Fitting a Helical Minibinder to Thioredoxin

An exposed tryptophan, a stretch of nonpolar loops and a rim of mixed charges pose a chemical problem: a binder must cover the greasy surface without stripping water from polar groups that it cannot pair. This site belonged to a thioredoxin from an unclassified Coraliomargarita, and the binder was a 69-residue helical protein.

Target sequence: MKNIHHIQSASELDTIIQHSTQPVVVDYWAPWCGPCKALNPILESAADELGDEAIIAKVNIDEHPQLARKNDVGSIPTLFYFNKGRIRHRSTGITDRSGIVTRVRSYATASEPQAV

Starting binder: MDELQKSIMELMKKHGLSYDHLFKFHMFYEDNKEEIKTIEDLKKVIDKAQEEGGNPYEEMLKALKKVLQ

The two are predicted to dock like this:
Amino acid sequence: MKNIHHIQSASELDTIIQHSTQPVVVDYWAPWCGPCKALNPILESAADELGDEAIIAKVNIDEHPQLARKNDVGSIPTLFYFNKGRIRHRSTGITDRSGIVTRVRSYATASEPQAV
Amino acid sequence: MDELQKSIMELMKKHGLSYDHLFKFHMFYEDNKEEIKTIEDLKKVIDKAQEEGGNPYEEMLKALKKVLQ
Repeated sequence: MKNIHHIQSASELDTIIQHSTQPVVVDYWAPWCGPCKALNPILESAADELGDEAIIAKVNIDEHPQLARKNDVGSIPTLFYFNKGRIRHRSTGITDRSGIVTRVRSYATASEPQAV
Repeated sequence: MDELQKSIMELMKKHGLSYDHLFKFHMFYEDNKEEIKTIEDLKKVIDKAQEEGGNPYEEMLKALKKVLQ
């Protein structure tokens, strides 16, 4: 069962990030973006594996350009990884399913950042 | 996204411009949307932006002007 939300407002995204008990992966994309379209099935496959372990929030920048600007999105696709309302990682470009799943699971078990 | 914006972005894709350039053009266009109704308006907005210097779109705008020639 997939847990993918197509974001319709900035307040919806903020609510998901701030109040979800599991990690949130935010995908900034656009319909004209070839790599974004290539990432979509990869992201769906990761969401299938993760099930309720994560929420996927998709932000279409054609519909929400100011949200992308507010979050300093400089290229697409861009993935942000949140846990408990805190940013843990961001990446640009295509990544594979296992990379997404591993990051989500790593951040889900972290209580607080540790100094290395 | 309006028809002029879509047309320019398709032209940029046809000429092999990067997705970073496409993204930056999208944001540039949205920032100036009120001033752009025609391709001539867009060219004027591009020229004005390049005169100001220090803008985050400079590399994209250089590439775009070559495409629009």

All structures and binding effects described here were computed, and only experiments could confirm them.

At the start, the binder's second helix ran across the site. Its Tyr19 lay against target Cys33, Gly34 and Pro35, and its Phe23 against Ile61 and the loop from Val73 to Ile76. Binder Met9 and Leu22 met target Trp32, while binder Asp31 and Tyr57 engaged target Arg69. Each design was compared with the parent, meaning the best sequence so far, and all substitutions were in the binder.

The first design, D20E, K24R and M27L, was expected to be a weaker binder. Asp20 and Lys24 had only grazed the target near Gly74, whereas Met27 had rested on Pro65 and Arg69. The variant could not be placed reliably, so its contacts offered no explanation.

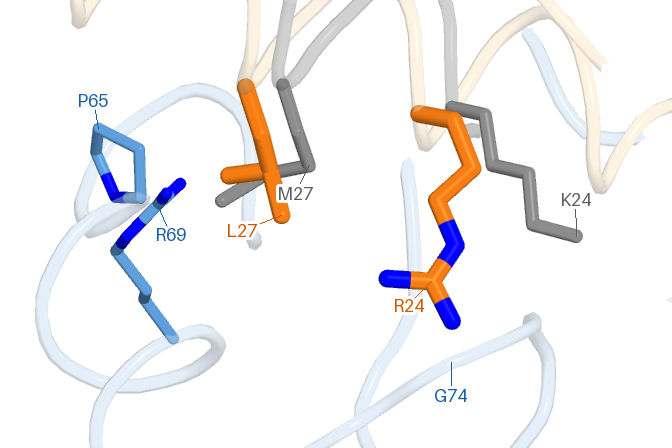
M27L and K24R near target Pro65, Arg69 and Gly74, with old side chains gray, new ones orange and target residues blue. Throughout, dashed lines are the polar contacts of just the one model drawn; the text follows the consensus of the predictions, so the two can differ.

With L22F, M27R and Y57D, predicted affinity decreased. The original side chains had covered target Trp32 and Pro65 and hydrogen-bonded to Arg69. A new arginine might have repelled Arg69, but the binding geometry was too uncertain to tell.

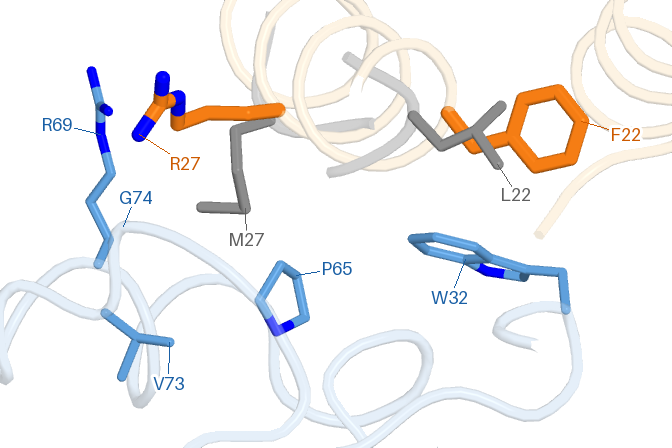
M27R and L22F with target Trp32, Pro65 and Arg69.

Combining H26S, D31F and Y57A was predicted to be harmful. This removed the groups that hydrogen-bonded to the backbone of target Ile61 and paired with Arg69. No dependable model of the complex emerged, and the losses could not be separated.

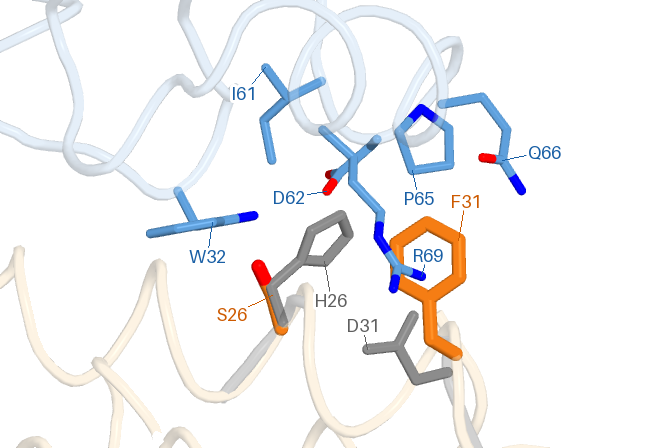
H26S and D31F with target Ile61, Asp62 and Arg69.

The design carrying H26V, M27L and E30H was expected to be a much stronger binder and became the parent. Val26 gave up the histidine's hydrogen bond but stayed against target Ile61. Leu27 made only light contact, His30 reached Gln66 as well as Pro65, and binder Lys13 settled on Trp32. A compact nonpolar residue may have suited the surface at Ile61 better than a polar ring, although no single substitution could take the credit.

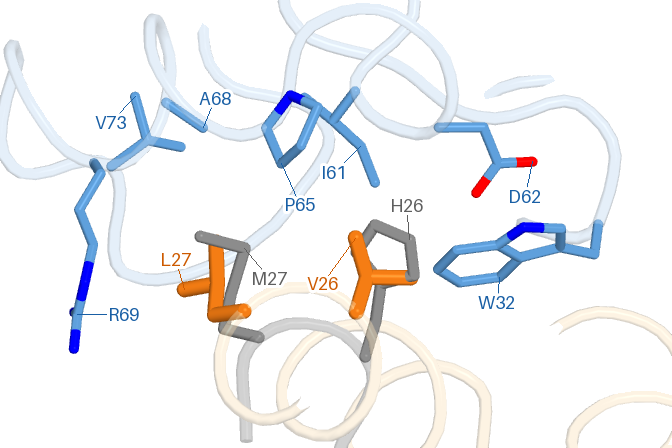
H26V and M27L with target Ile61, Pro65 and Arg69.

Predicted affinity fell sharply with K13L, L27G and H30T. The replaced residues had touched target Trp32 and the helix bearing Pro65, Gln66 and Arg69. Glycine may also have loosened the binder's own helix, but there was no trustworthy arrangement to inspect.

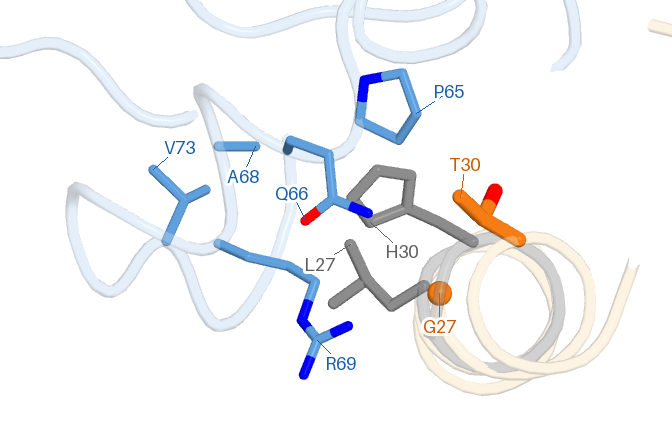
H30T and L27G with target Pro65, Gln66 and Arg69.

L22F, F23L and D31E together were predicted to be very harmful. Phe22 still met target Trp32, and Glu31 kept the salt bridge to Arg69. Leu23, however, lost Trp32, Val73 and Ile76, suggesting that it covered this patch less well than an aromatic ring. Binder Lys13 also left Trp32.

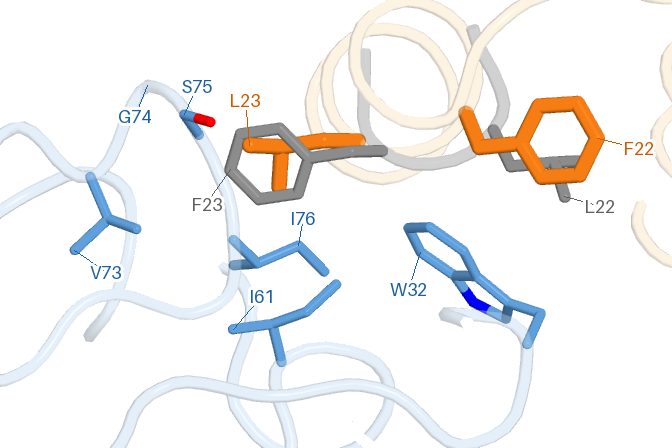
F23L and L22F with target Trp32, Ile61 and the Val73 to Ile76 loop.

The single substitution K62E lowered predicted affinity. Neither residue at this position in the binder's fourth helix touched the target steadily. Binder Phe23 lost Trp32 and Asp31 moved closer against Arg69, but the contacts did not reveal why a remote charge reversal mattered.

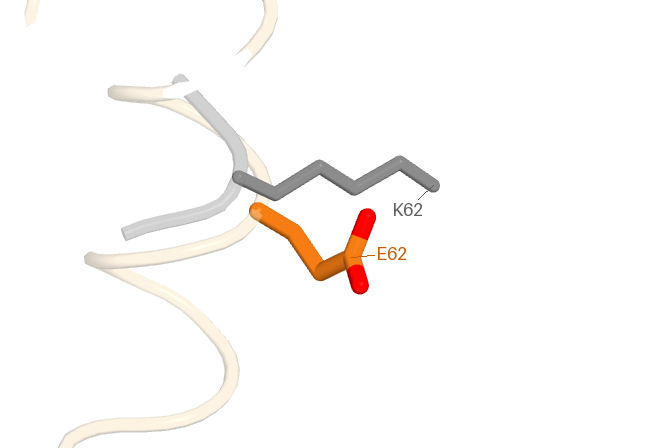
K62E, with no target residue close enough to draw.

D20E, G53D and N55S were predicted to be helpful as a set and were carried forward. Glu20 lost the aspartate's faint contact with target Gly74, and loop positions 53 and 55 remained away from the interface. Binder Val26 gained contact with Trp32, so any benefit was probably indirect.

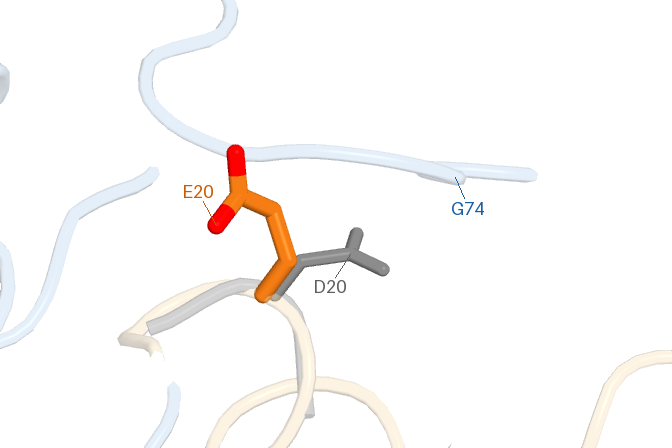
D20E near target Gly74.

A much weaker binder was expected from K13R, K24R and V26I. Arg13 only brushed target Trp32, on which the lysine had rested, and Arg24 remained marginal near Gly74. Ile26 kept Trp32 but traded Ile61 for Asp62 and Pro65, perhaps fitting less well with its extra carbon.

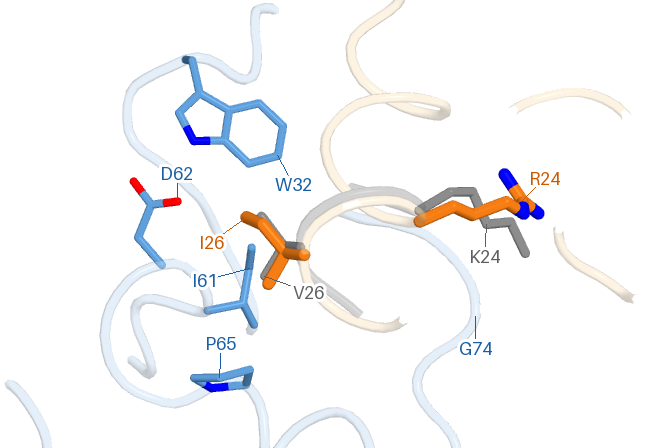
V26I and K24R with target Trp32, Ile61, Asp62 and Gly74.

F23M alone was predicted to be harmful. Methionine reached most of the same target residues but lost Ser75. A flexible chain probably could not replace the broad, rigid face of phenylalanine, even though both were nonpolar.

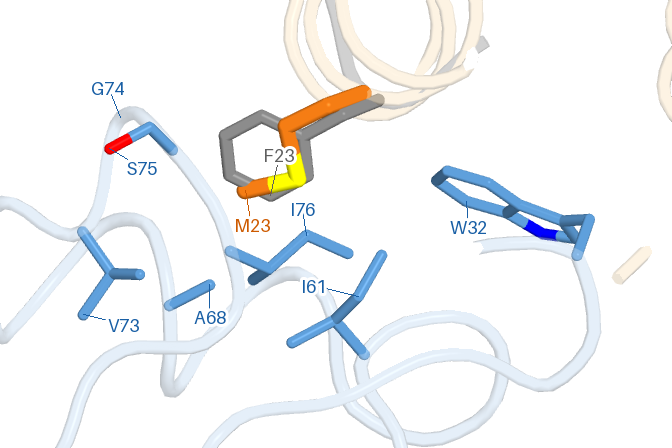
F23M with target Trp32, Ile61 and the Val73 to Ile76 loop.

For Y19K, L22M and L27F, predicted affinity decreased greatly. Lys19 kept most of the tyrosine's neighbors and hydrogen-bonded to the backbone of target Ile76, Met22 stayed on Trp32, and Phe27 added Pro65. However, binder Lys13 left Trp32 and approached the like charge of target Lys37. That repulsion, or a charge replacing the ring at position 19, may have outweighed the new contacts.

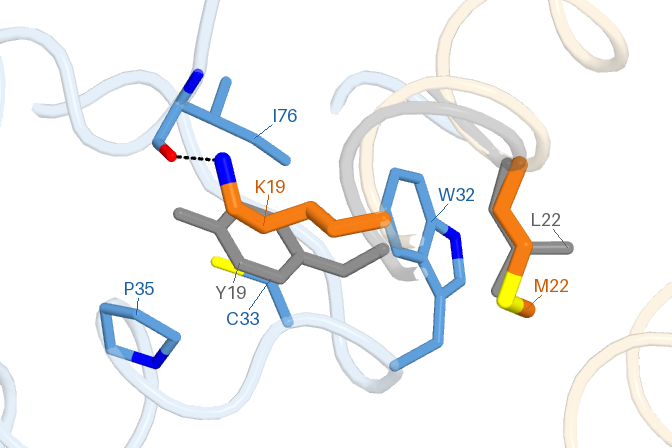
Y19K and L22M with target Trp32, Cys33, Pro35 and Ile76.

The combination V26F, L27M and D31E was also expected to bind far more weakly. Phe26 spread onto target Asp62 and Pro65, and Met27 added Ala68, but Glu31 failed to keep the salt bridge with Arg69. Binder Lys13 and Tyr19 both lost Trp32, as though the larger ring had shifted the binder.

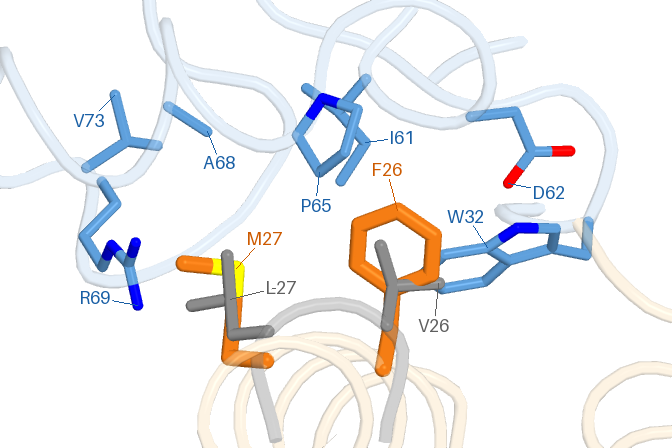
V26F and L27M with target Trp32, Asp62, Pro65 and Arg69.

Introducing F23L, V26W and L27F was predicted to be strongly harmful. Trp26 hydrogen-bonded to target Asp62, and Phe27 reached Val73 and Gly74, but Leu23 lost those two residues and Ile61. Binder Tyr57 also lost its hydrogen bond to Arg69. Bulk added nearby apparently did not compensate for the missing ring.

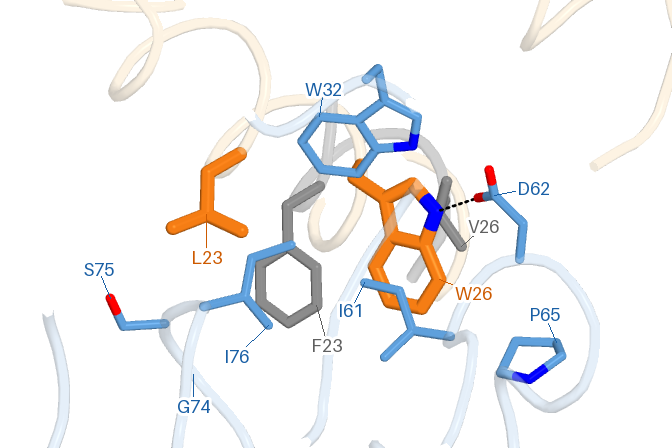
F23L and V26W with target Trp32, Ile61, Asp62 and Ile76.

V26A by itself caused a large decrease in predicted affinity. Valine had rested on target Trp32 and Ile61, whereas alanine scarcely reached Ile61. Removing two methyl groups probably left a gap, so smallness alone was not enough here.

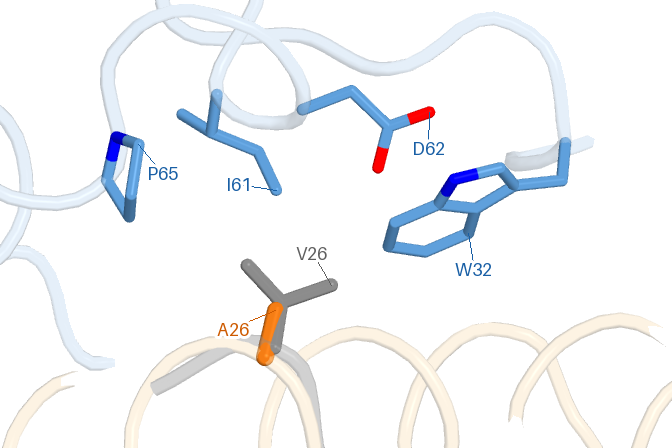
V26A with target Trp32 and Ile61.

The design with M9G, Y19L and L22K was expected to be a far weaker binder. Gly9 no longer touched target Trp32, Leu19 lost Ile76, and Lys22 put a charged side chain against the tryptophan. Binder Lys13 and Phe23 also lost Trp32, suggesting that the nonpolar cluster around it had loosened.

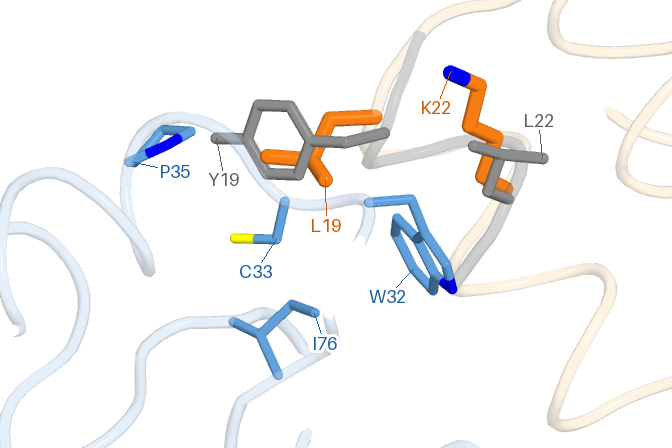
Y19L and L22K with target Trp32, Pro35 and Ile76.

Predicted affinity increased with Q5R, which was kept in the parent. Gln5, in the binder's first helix, had made no lasting contact. Arg5 formed a salt bridge with target Asp62 and a hydrogen bond to its backbone, and binder Lys6 paired with Asp62 too. Meanwhile, binder Val26 shifted from Ile61 to Pro65. A long, positive side chain seemed well matched to this acidic edge.

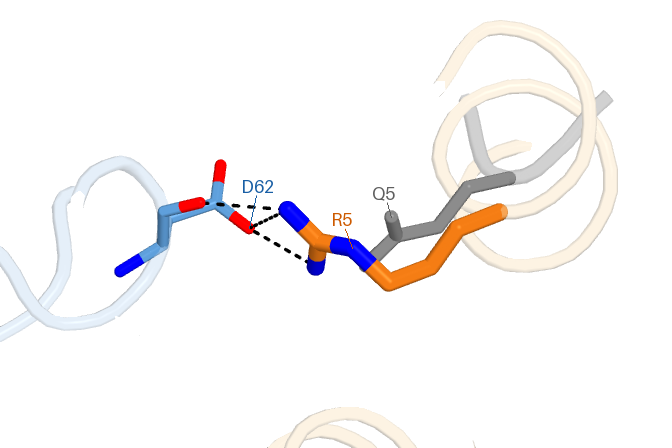
Q5R with target Asp62.

Y19M was predicted to be very harmful. Methionine retained target Trp32, Cys33 and Pro35 but missed Ile76, as leucine had. The tyrosine ring probably spanned the two loops in a way that these side chains could not.

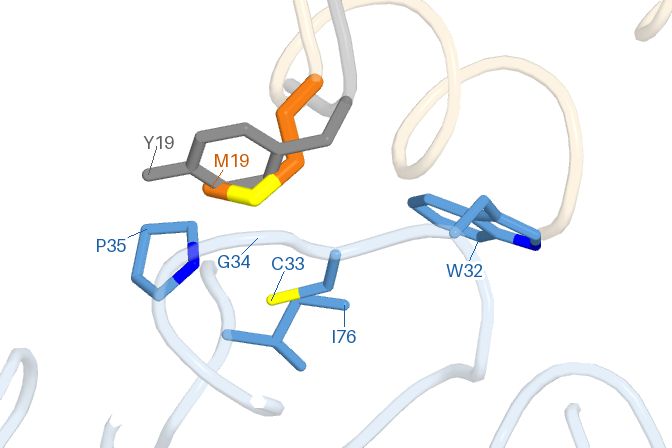
Y19M with target Trp32, Cys33, Pro35 and Ile76.

With F23A, a weaker binder was expected. Alanine still touched target Trp32 and Ile76 but lost Ile61, Val73, Gly74 and Ser75, presumably leaving much of the patch uncovered.

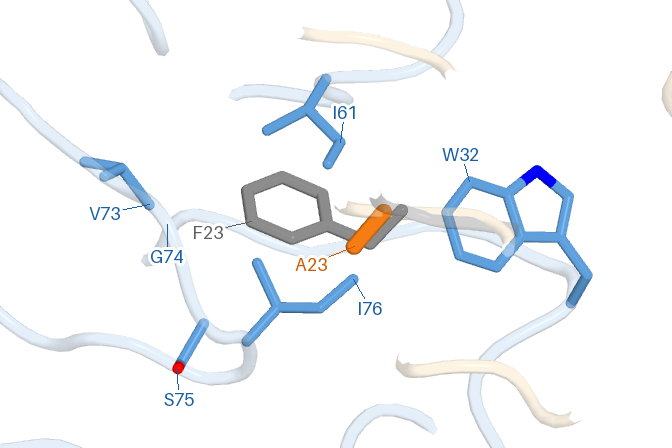
F23A with target Trp32, Ile61 and the Val73 to Ile76 loop.

The best design overall carried Q5R, D20E, H26V, M27L, E30H, G53D and N55S. It was expected to be a much stronger binder than the starting protein, and its interface was modelled with confidence.

Final binder: MDELRKSIMELMKKHGLSYEHLFKFVLFYHDNKEEIKTIEDLKKVIDKAQEEDGSPYEEMLKALKKVLQ

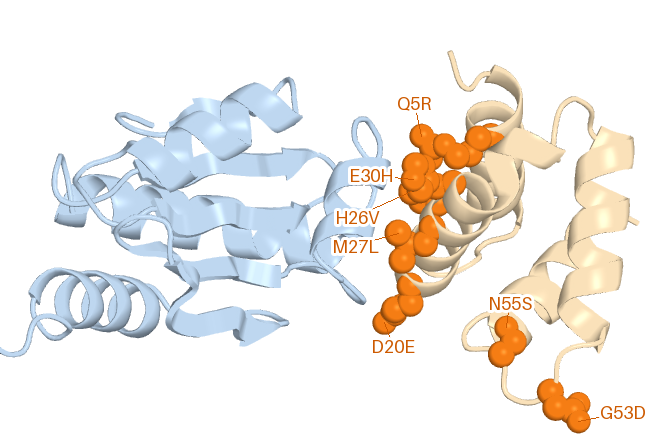
The final complex, with the target pale blue, the binder pale orange and side chains that differ from the start as orange spheres.

For this target, the predictions favored a closely fitted nonpolar center. Binder Tyr19 bridged target Trp32, Cys33, Pro35 and Ile76, and Phe23 covered Ile61 and the Val73 to Ile76 loop, with aromatic rings preferred at both positions. Position 26 favored valine: alanine appeared too small, and larger residues fared poorly, though always alongside other substitutions. Binder Met9, Leu22 and Lys13 completed the enclosure of Trp32.

At the rim, the predictions favored complementary charge, with binder Arg5 and Lys6 facing the acidic patch at target Asp62 and Glu63. The best design also held target Arg69 with Asp31, Tyr57 and Leu27, and placed His30 against Pro65 and Gln66, although these positions were never varied alone. The computed results argued against removing either central ring, uncovering Trp32 or reversing the charge of binder Lys62, and against assuming that a new contact would repay a poorer fit elsewhere.